# Reading the interface between a minibinder and Cmr5

The binder covers a mostly helical surface of its target, where nonpolar side chains lie among polar and charged ones. The target is Cmr5 from Blautia, a protein associated with the CRISPR type III-B/RAMP module. Every structure and every effect on binding described here comes from computation, not measurement.

Target sequence: MKNNEKFQTDVEMVPKALRDQAQTREPEEEAIGLYRKFTTTKQEPVRLAAALRGFFLPEAEDQEKEAYGIYLKSRIRPAVEALIDGDDVEKLEELESLGWLDGKNLDSFIRIARQKQKNAALVWFLHLKKEKNGFKDRDFSL

Starting binder sequence: SDQEAINILSLAIEEGKSEERIKEIARFLKEQYGVKSDAVYLLLLAFTGDEDESYRAAKKLAKEKQ

This is the structural model for those sequences.
């Protein structure tokens, strides 16, 4: 994890590039291009950005969404950090509704949202932490 | 500033301070730093556990910070 700062910079830059590129494409063409990028790239920040954008793209085929979902679940911490960077509460809420967020990384996400001054995400995570305190953590000490 | 007050209050919430104590801190921050009531109010909503209002407020805050 020596290059965590570089990874965070790439996580911020690549999604912007994908959004700019999407402005010149039909939605179906974008979905195809995103999946090709997702499956062929050698760079993890690019794969993550493509998966995040593709997963929420309505034009993605069911097969592609399934592949994106498997990847995002296996990389849930970086995926959430990317959504924090965009202060994207709506997508964060969707991941929570799918049951993909647990409580063990929540303190880290609160700290990241505070540090990056992403206040909407910060408020949302604080609410989520309070909500989960009403449900016992899986690693209860007995 | 608003950001400083947000950071202080969020740390107090994260530490598990009681609701009464959080409200005392919020009142102090508003009086001493001239913090916008909306930002402090939104954090209080998140702490009080009003799920729908907290989510709605977070979305509204994200729009305003654009």
């Amino acid at each position: 994890m020596k290059n965590n700062e570089k990874f965070q910079t790439d996580v911020e830059m690549v999604p912007k590039a994908l959004r700019d590129q999407a402005q010149t494409r039909e939605p179906e063409e974008e979905a195809i291009g995103l999946y090709r990028k997702f499956t062929t790239t050698k760079q993890e920040p690019v794969r993550l950005a493509a998966a995040l954008r593709g997963f929420f793209l309505p034009e993605a085929e069911d097969q592609e969404k399934e592949a994106y979902g498997i990847y995002l679940k296996s990389r849930i911490r970086p995926a959430v950090e990317a959504l924090i960077d965009g202060d994207d509460v709506e997508k964060l809420e969707e991941l929570e509704s799918l049951g993909w967020l647990d409580g063990k990384n929540l303190d880290s996400f609160i700290r990241i949202a505070r540090q990056k001054q992403k206040n909407a995400a910060l408020v949302w995570f604080l609410h989520l932490k309070k909500e989960k305190n009403g449900f016992k953590d899986r690693d209860f000490s007995l | 500033s608003d950001q400083e007050a947000i950071n202080i209050l969020s740390l107090a919430i994260e530490e598990g301070k009681s609701e009464e104590r959080i409200k005392e801190i919020a009142r102090f921050l508003k009086e001493q730093y001239g913090v916008k009531s909306d930002a402090v109010y939104l954090l209080l909503l998140a702490f009080t556990g009003d799920e729908d209002e907290s989510y709605r407020a977070a979305k509204k805050l994200a729009k305003e910070k654009q």

The 66-residue binder meets the target through helices 1, 3 and 4. All mutations are in the binder, and residues numbered above 66 belong to the target. Each design is compared with the baseline, the best design so far, which is initially the starting sequence.

## E to R at position 14, A to L at position 46, E to K at position 51

What follows from two charge reversals and a larger side chain on helix 3?

The design is disfavored by the calculation and has no reliable pose. In the baseline, E14 forms a salt bridge with target R114, while A46 and E51 rest against target H127. The reversals could relieve repulsion from target D107 and E131, but R14 would face another arginine, a possible cost.

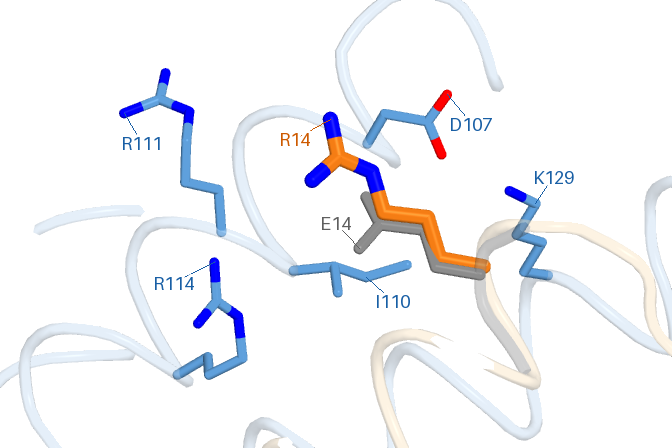
E to R at position 14 is shown with target D107, I110, R111, R114 and K129, with the old side chain gray, the new one orange and target residues blue. Dashes in these pictures mark polar contacts in a single prediction; the description keeps to bonds found in a majority of the models.

## L to V at position 43, D to S at position 50, K to R at position 59

How do two conservative helix mutations fare alongside a loop mutation?

They underperform in silico. Baseline L43 touches target V123, K59 pairs with target E93, and D50 has no lasting contact. The variant cannot be placed with confidence, leaving the cause unclear.

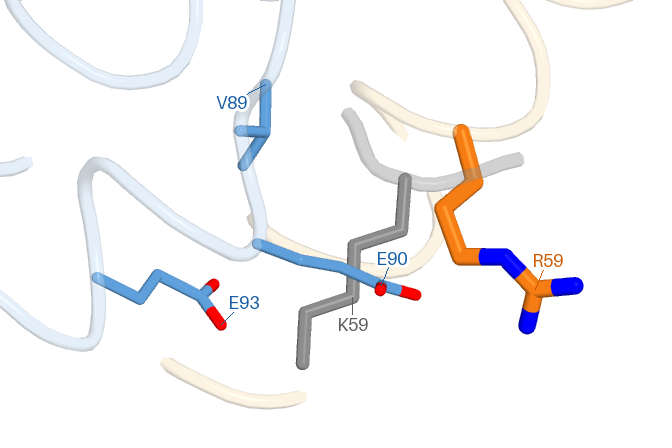
K to R at position 59 appears with target V89, E90 and E93.

## N to Q at position 7, A to L at position 46

What happens when side chains on helices 1 and 3 lengthen?

The predicted effect is negative, and no dependable pose emerges. N7 originally lies against target R114, and A46 against target H127. Either replacement might fit its space poorly, but their effects cannot be separated.

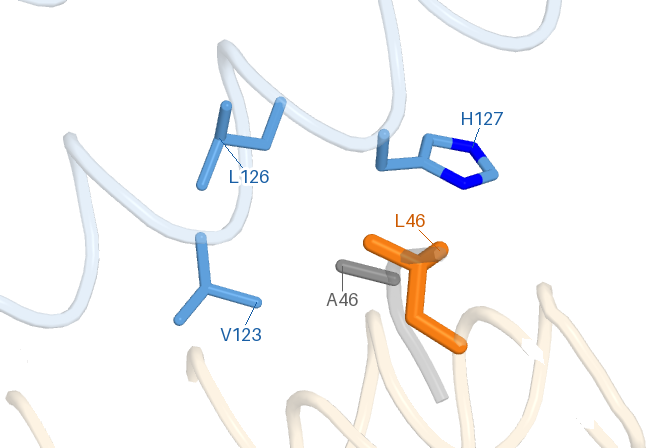
A to L at position 46 is drawn with target V123, L126 and H127.

## L to K at position 43, A to T at position 46

How does a more polar helix 3 compare?

It is inferior by the score, and its placement is uncertain. L43 and A46 contact target V123 and H127, respectively, in the baseline. Lysine beside a nonpolar valine may have to shed water without finding a compensating partner.

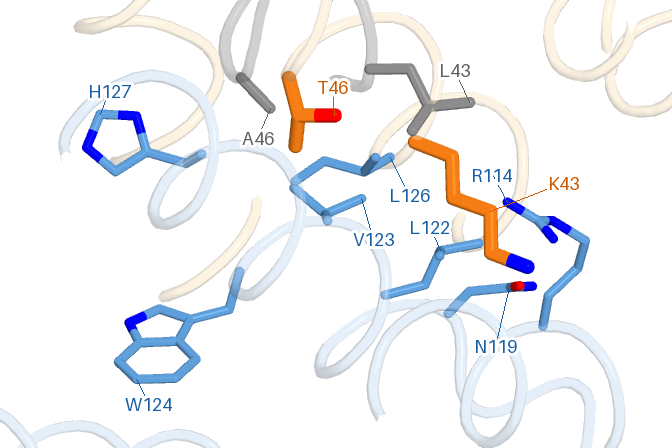
A to T at position 46 and L to K at position 43 are overlaid on the baseline pose near target L122, V123, L126 and H127.

## Q to F at position 3, N to D at position 7

What comes of replacing two amides on helix 1?

The calculation disfavors the pair and yields no trustworthy pose. Baseline Q3 hydrogen-bonds to target N119, which a phenylalanine side chain cannot do. Aspartate might attract target R114, the neighbor of N7, but any such benefit is not apparent.

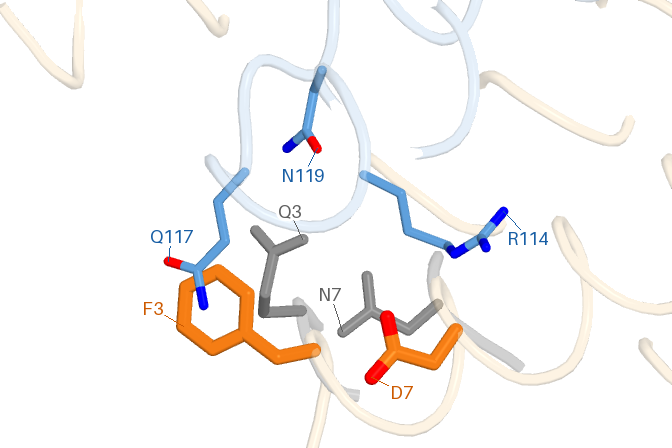
Q to F at position 3 and N to D at position 7 appear with target R114, Q117 and N119.

## L to K at position 11, A to Y at position 58

What do a charge on helix 1 and a ring on helix 4 bring?

This design underperforms in silico, with its pose unresolved. L11 originally leans on target R114, and A58 on target V89. Lysine may repel the arginine, and the rigid tyrosine ring may be difficult to accommodate.

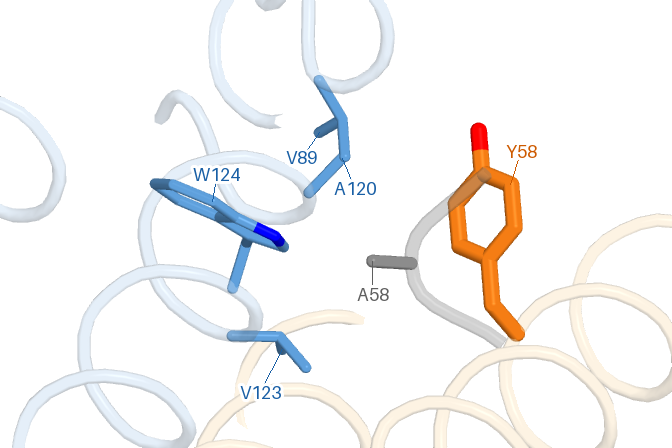
A to Y at position 58 is overlaid on the baseline pose with target V89, A120, V123 and W124.

## L to F at position 11, A to V at position 46, A to M at position 58

How does the interface respond to three larger nonpolar side chains?

The predicted effect is roughly neutral, so the baseline stays. F11 keeps the contact with target R114, and V46 keeps target H127 while adding a backbone hydrogen bond to K130. M58 reaches target V123 and W124 instead of V89. Elsewhere, packing is lost between S54 and target H127 and between L61 and target A120, perhaps offsetting the gains.

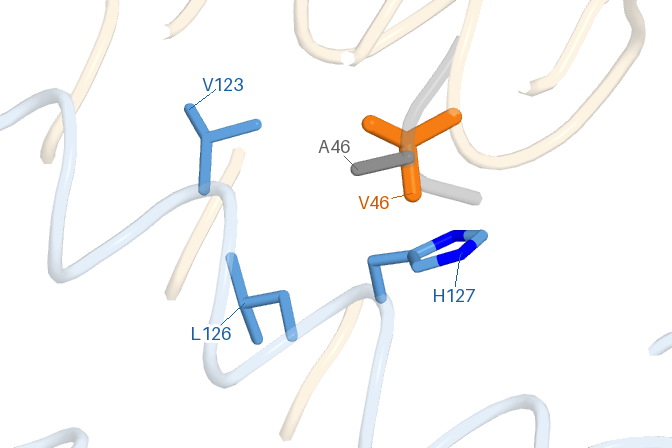
A to V at position 46 is shown beside target V123, L126 and H127.

## A to G at position 46, S to E at position 54

What results from removing a methyl group on helix 3 and adding an acid on helix 4?

The design is about level by the score and is not kept. G46 only grazes target H127, and E54 loses serine's hydrogen bond to it. The binder shifts, giving up contacts with target E93 and A120, while E14 gains a possibly compensating salt bridge to target R111.

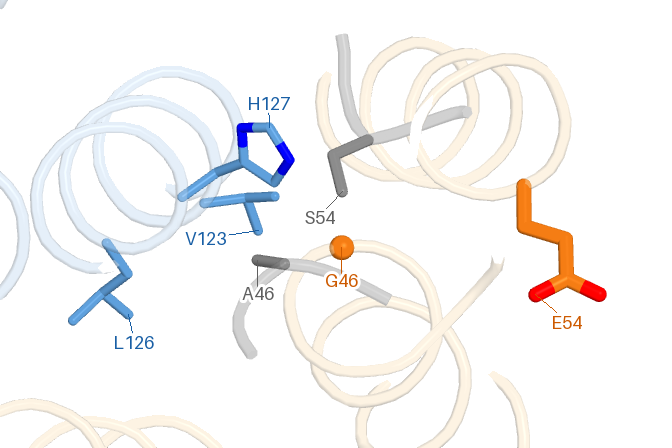
A to G at position 46 and S to E at position 54 appear with target V123, L126 and H127.

## E to W at position 14, A to Y at position 46, G to Y at position 49

How do three new aromatic rings fare?

They are disfavored by the calculation, which finds no convincing pose. Tryptophan cannot reproduce the salt bridge from E14 to target R114. The tyrosines replace tiny residues near target H127 and K130, so crowding is also plausible.

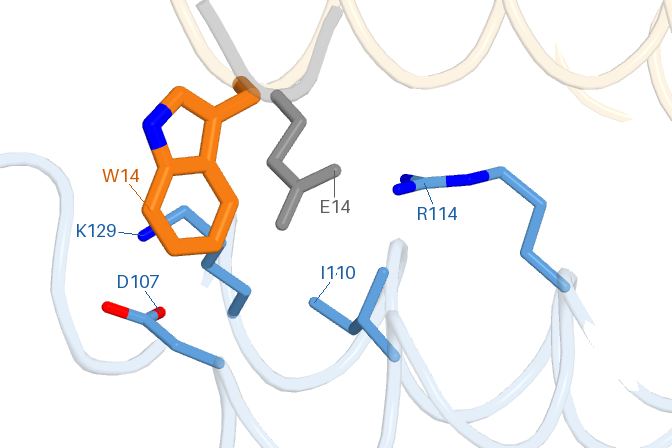
E to W at position 14 is drawn with target D107, I110, R114 and K129.

## I to V at position 6, S to V at position 10, F to L at position 47

What is the effect of two valines on helix 1 and a leucine on helix 3?

The predicted effect is negative, and the new contacts cannot be assigned reliably. In the baseline, I6 touches target N119, S10 hydrogen-bonds to target R114, and F47 skims target K130. Losing the serine hydroxyl is one possible explanation.

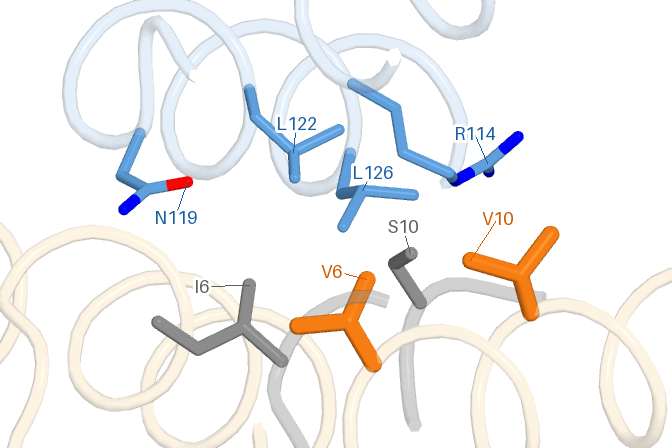
S to V at position 10 and I to V at position 6 are overlaid on the baseline pose with target R114, N119, L122 and L126.

## L to F at position 43, G to T at position 49

What changes with a ring on helix 3 and threonine in the following loop?

The design performs about the same in silico and is set aside. F43 meets target V123 as leucine does, suggesting some latitude among nonpolar shapes. T49 lacks glycine's faint contact with target K130, and packing against target E93 and A120 is lost elsewhere.

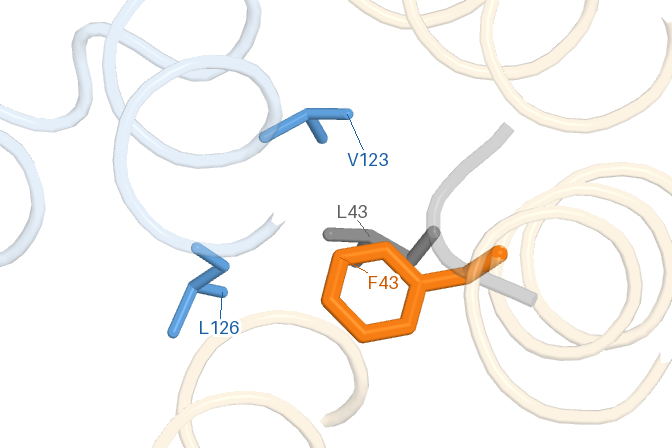
L to F at position 43 appears with target V123 and L126.

## S to W at position 10, L to Y at position 61

How do large aromatics on helices 1 and 4 compare with the baseline?

The result is inferior by the score, with no well-defined pose. S10 originally sits against target L122 and bonds to R114, a site that may be too tight for tryptophan. Tyrosine also adds bulk where L61 meets target A120.

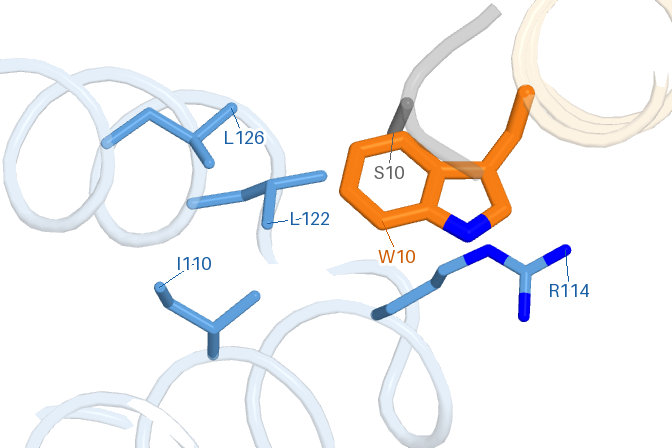
S to W at position 10 is shown with target I110, R114, L122 and L126.

## S to R at position 54, A to I at position 58

What happens when two small residues one turn apart on helix 4 grow?

The design is strongly favored by the calculation and becomes the baseline. R54 preserves serine's hydrogen bond and packing with target H127. Where alanine reaches only target V89, I58 also meets A120, V123 and W124, so its branched side chain plausibly fills a hydrophobic hollow.

Elsewhere, E51 no longer sits close to the like charge of target E131, while Y55 loses contact with target E93. The gain belongs to the pair of mutations, since neither is tested alone.

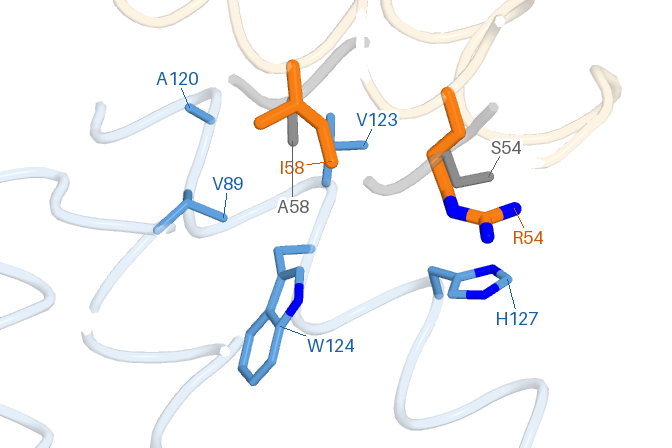
A to I at position 58 and S to R at position 54 appear with target V89, A120, V123, W124 and H127.

## F to E at position 47

What does exchanging a ring for an acid on helix 3 do?

The predicted effect is positive, and the mutation joins the baseline. F47 lies against target K130 beforehand, and E47 keeps that packing while adding a salt bridge. Glutamate probably suits both parts of lysine, with its methylene groups meeting the hydrocarbon stem and its carboxylate the charged tip.

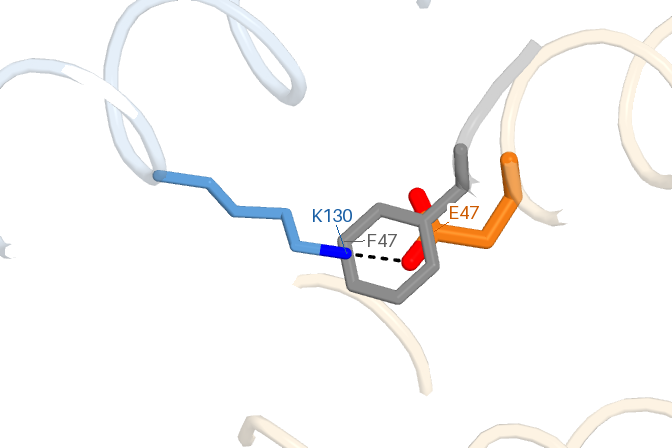
F to E at position 47 is drawn with target K130.

## I to V at position 6, D to E at position 52, K to S at position 65

How do two conservative helix mutations fare with a serine near the binder's end?

Together they outperform the baseline in silico, and all three are carried forward. K65 has no stable partner, whereas S65 nestles against target D87 and hydrogen-bonds to it. V6 trades isoleucine's packing on target N119 for light contact with N119 and L122, and position 52 makes no lasting contact in either form. The new hydrogen bond may secure the binder's tail, though its contribution is not isolated.

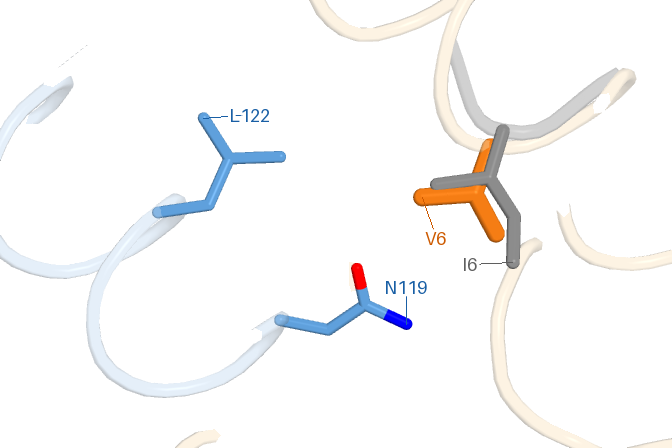
I to V at position 6 appears with target N119 and L122.

## Q to H at position 3

What does histidine do near the start of helix 1?

The calculation has no clear preference, so Q3 stays. Both residues touch target Q117, but histidine lacks the hydrogen bond to target N119. That bond therefore seems to contribute little in this baseline.

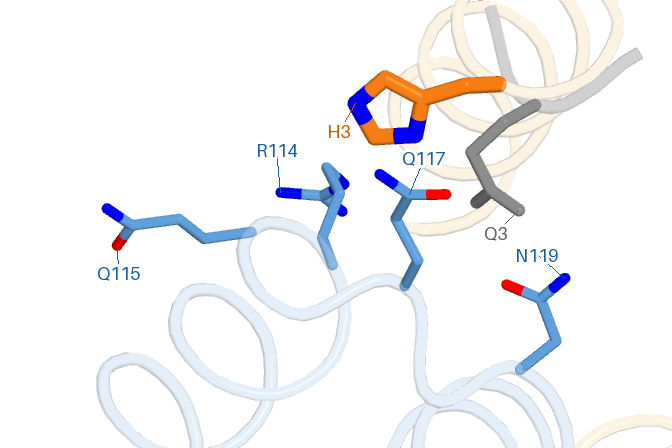
Q to H at position 3 is shown with target R114, Q115, Q117 and N119.

## L to H at position 61

What does histidine do late in helix 4?

It is far inferior by the score and is dropped. In this baseline, L61 fits against target N119, A120 and V123, while the variant has no credible pose. A flat, polar ring is probably a poor substitute for leucine on this largely nonpolar patch.

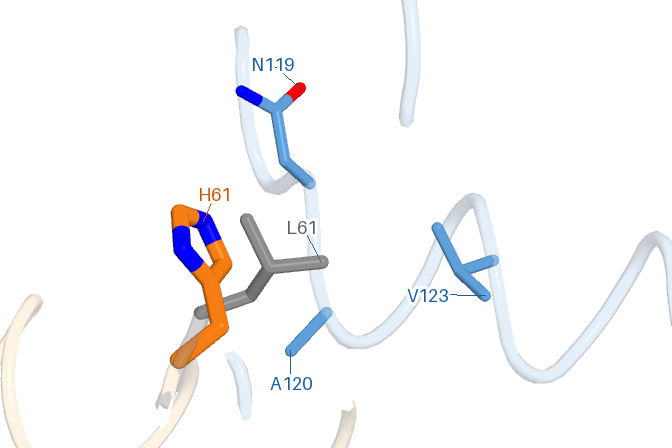
L to H at position 61 is drawn with target N119, A120 and V123.

## L to I at position 11, L to V at position 43

What follows when two leucines give way to side chains that branch nearer the backbone?

The design is superior by the score and becomes the baseline. Position 11 still touches target R114 and position 43 still touches target V123, so the contacts do not explain the gain. V43 also appears in an earlier, disfavored design, a reminder that a group's outcome is no verdict on each member.

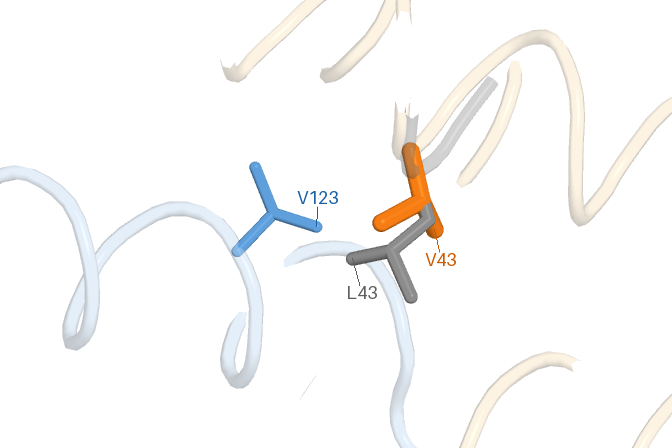
L to V at position 43 appears with target V123.

## E to K at position 19, K to R at position 59, K to E at position 60

How does rearranging charged residues on helices 2 and 4 affect the design?

The predicted effect is about neutral, and the baseline is retained. K59 has no steady partner in this baseline, whereas R59 forms a salt bridge with target E90. Positions 19 and 60 have no persistent target contact before or after. An added salt bridge evidently does not guarantee a predicted gain.

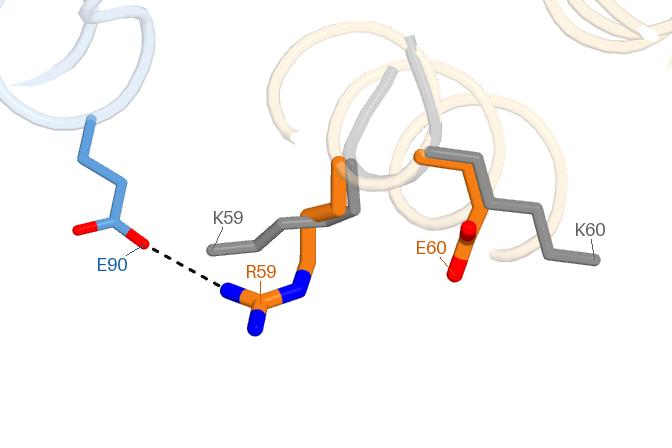
K to R at position 59 and K to E at position 60 are shown with target E90.

## What this target wants from a binder

The best design overall is the baseline formed by adding I11 and V43 to the earlier V6, E47, E52, R54, I58 and S65. It is far superior to the start by the score, and its interface is predicted with confidence.

Final binder sequence: SDQEAVNILSIAIEEGKSEERIKEIARFLKEQYGVKSDAVYLVLLAETGDEEERYRAIKKLAKESQ

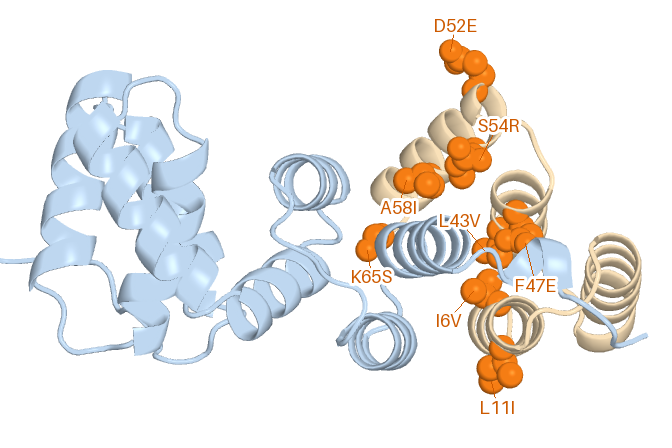
The whole final complex shows the target in pale blue and the binder in pale orange, with side chains that differ from the start as orange spheres.

The predictions favor aliphatic side chains over the target's nonpolar patch. Binder I58 covers target V89, V123 and W124, V43 meets V123, and L61 lies on N119, A120 and V123. On helix 1, I11 and I13 add packing against target R114 and L126, respectively.

Around this core, the predictions favor matched polar partners. An acid at position 47 facing target K130 has the most direct support. The favored design also has hydrogen bonds from R54 to target H127 and from S65 to target D87, and it keeps the small hydroxyl-bearing S10 and acidic E14 at target R114.

The clearest thing to avoid is histidine in place of L61. With less certainty, because these mutations come in groups, the predictions also argue against lysine at positions 11 or 43, leucine or tyrosine at 46, tyrosine at 58, and replacements at 10 or 14 that give up the polar partners of target R114.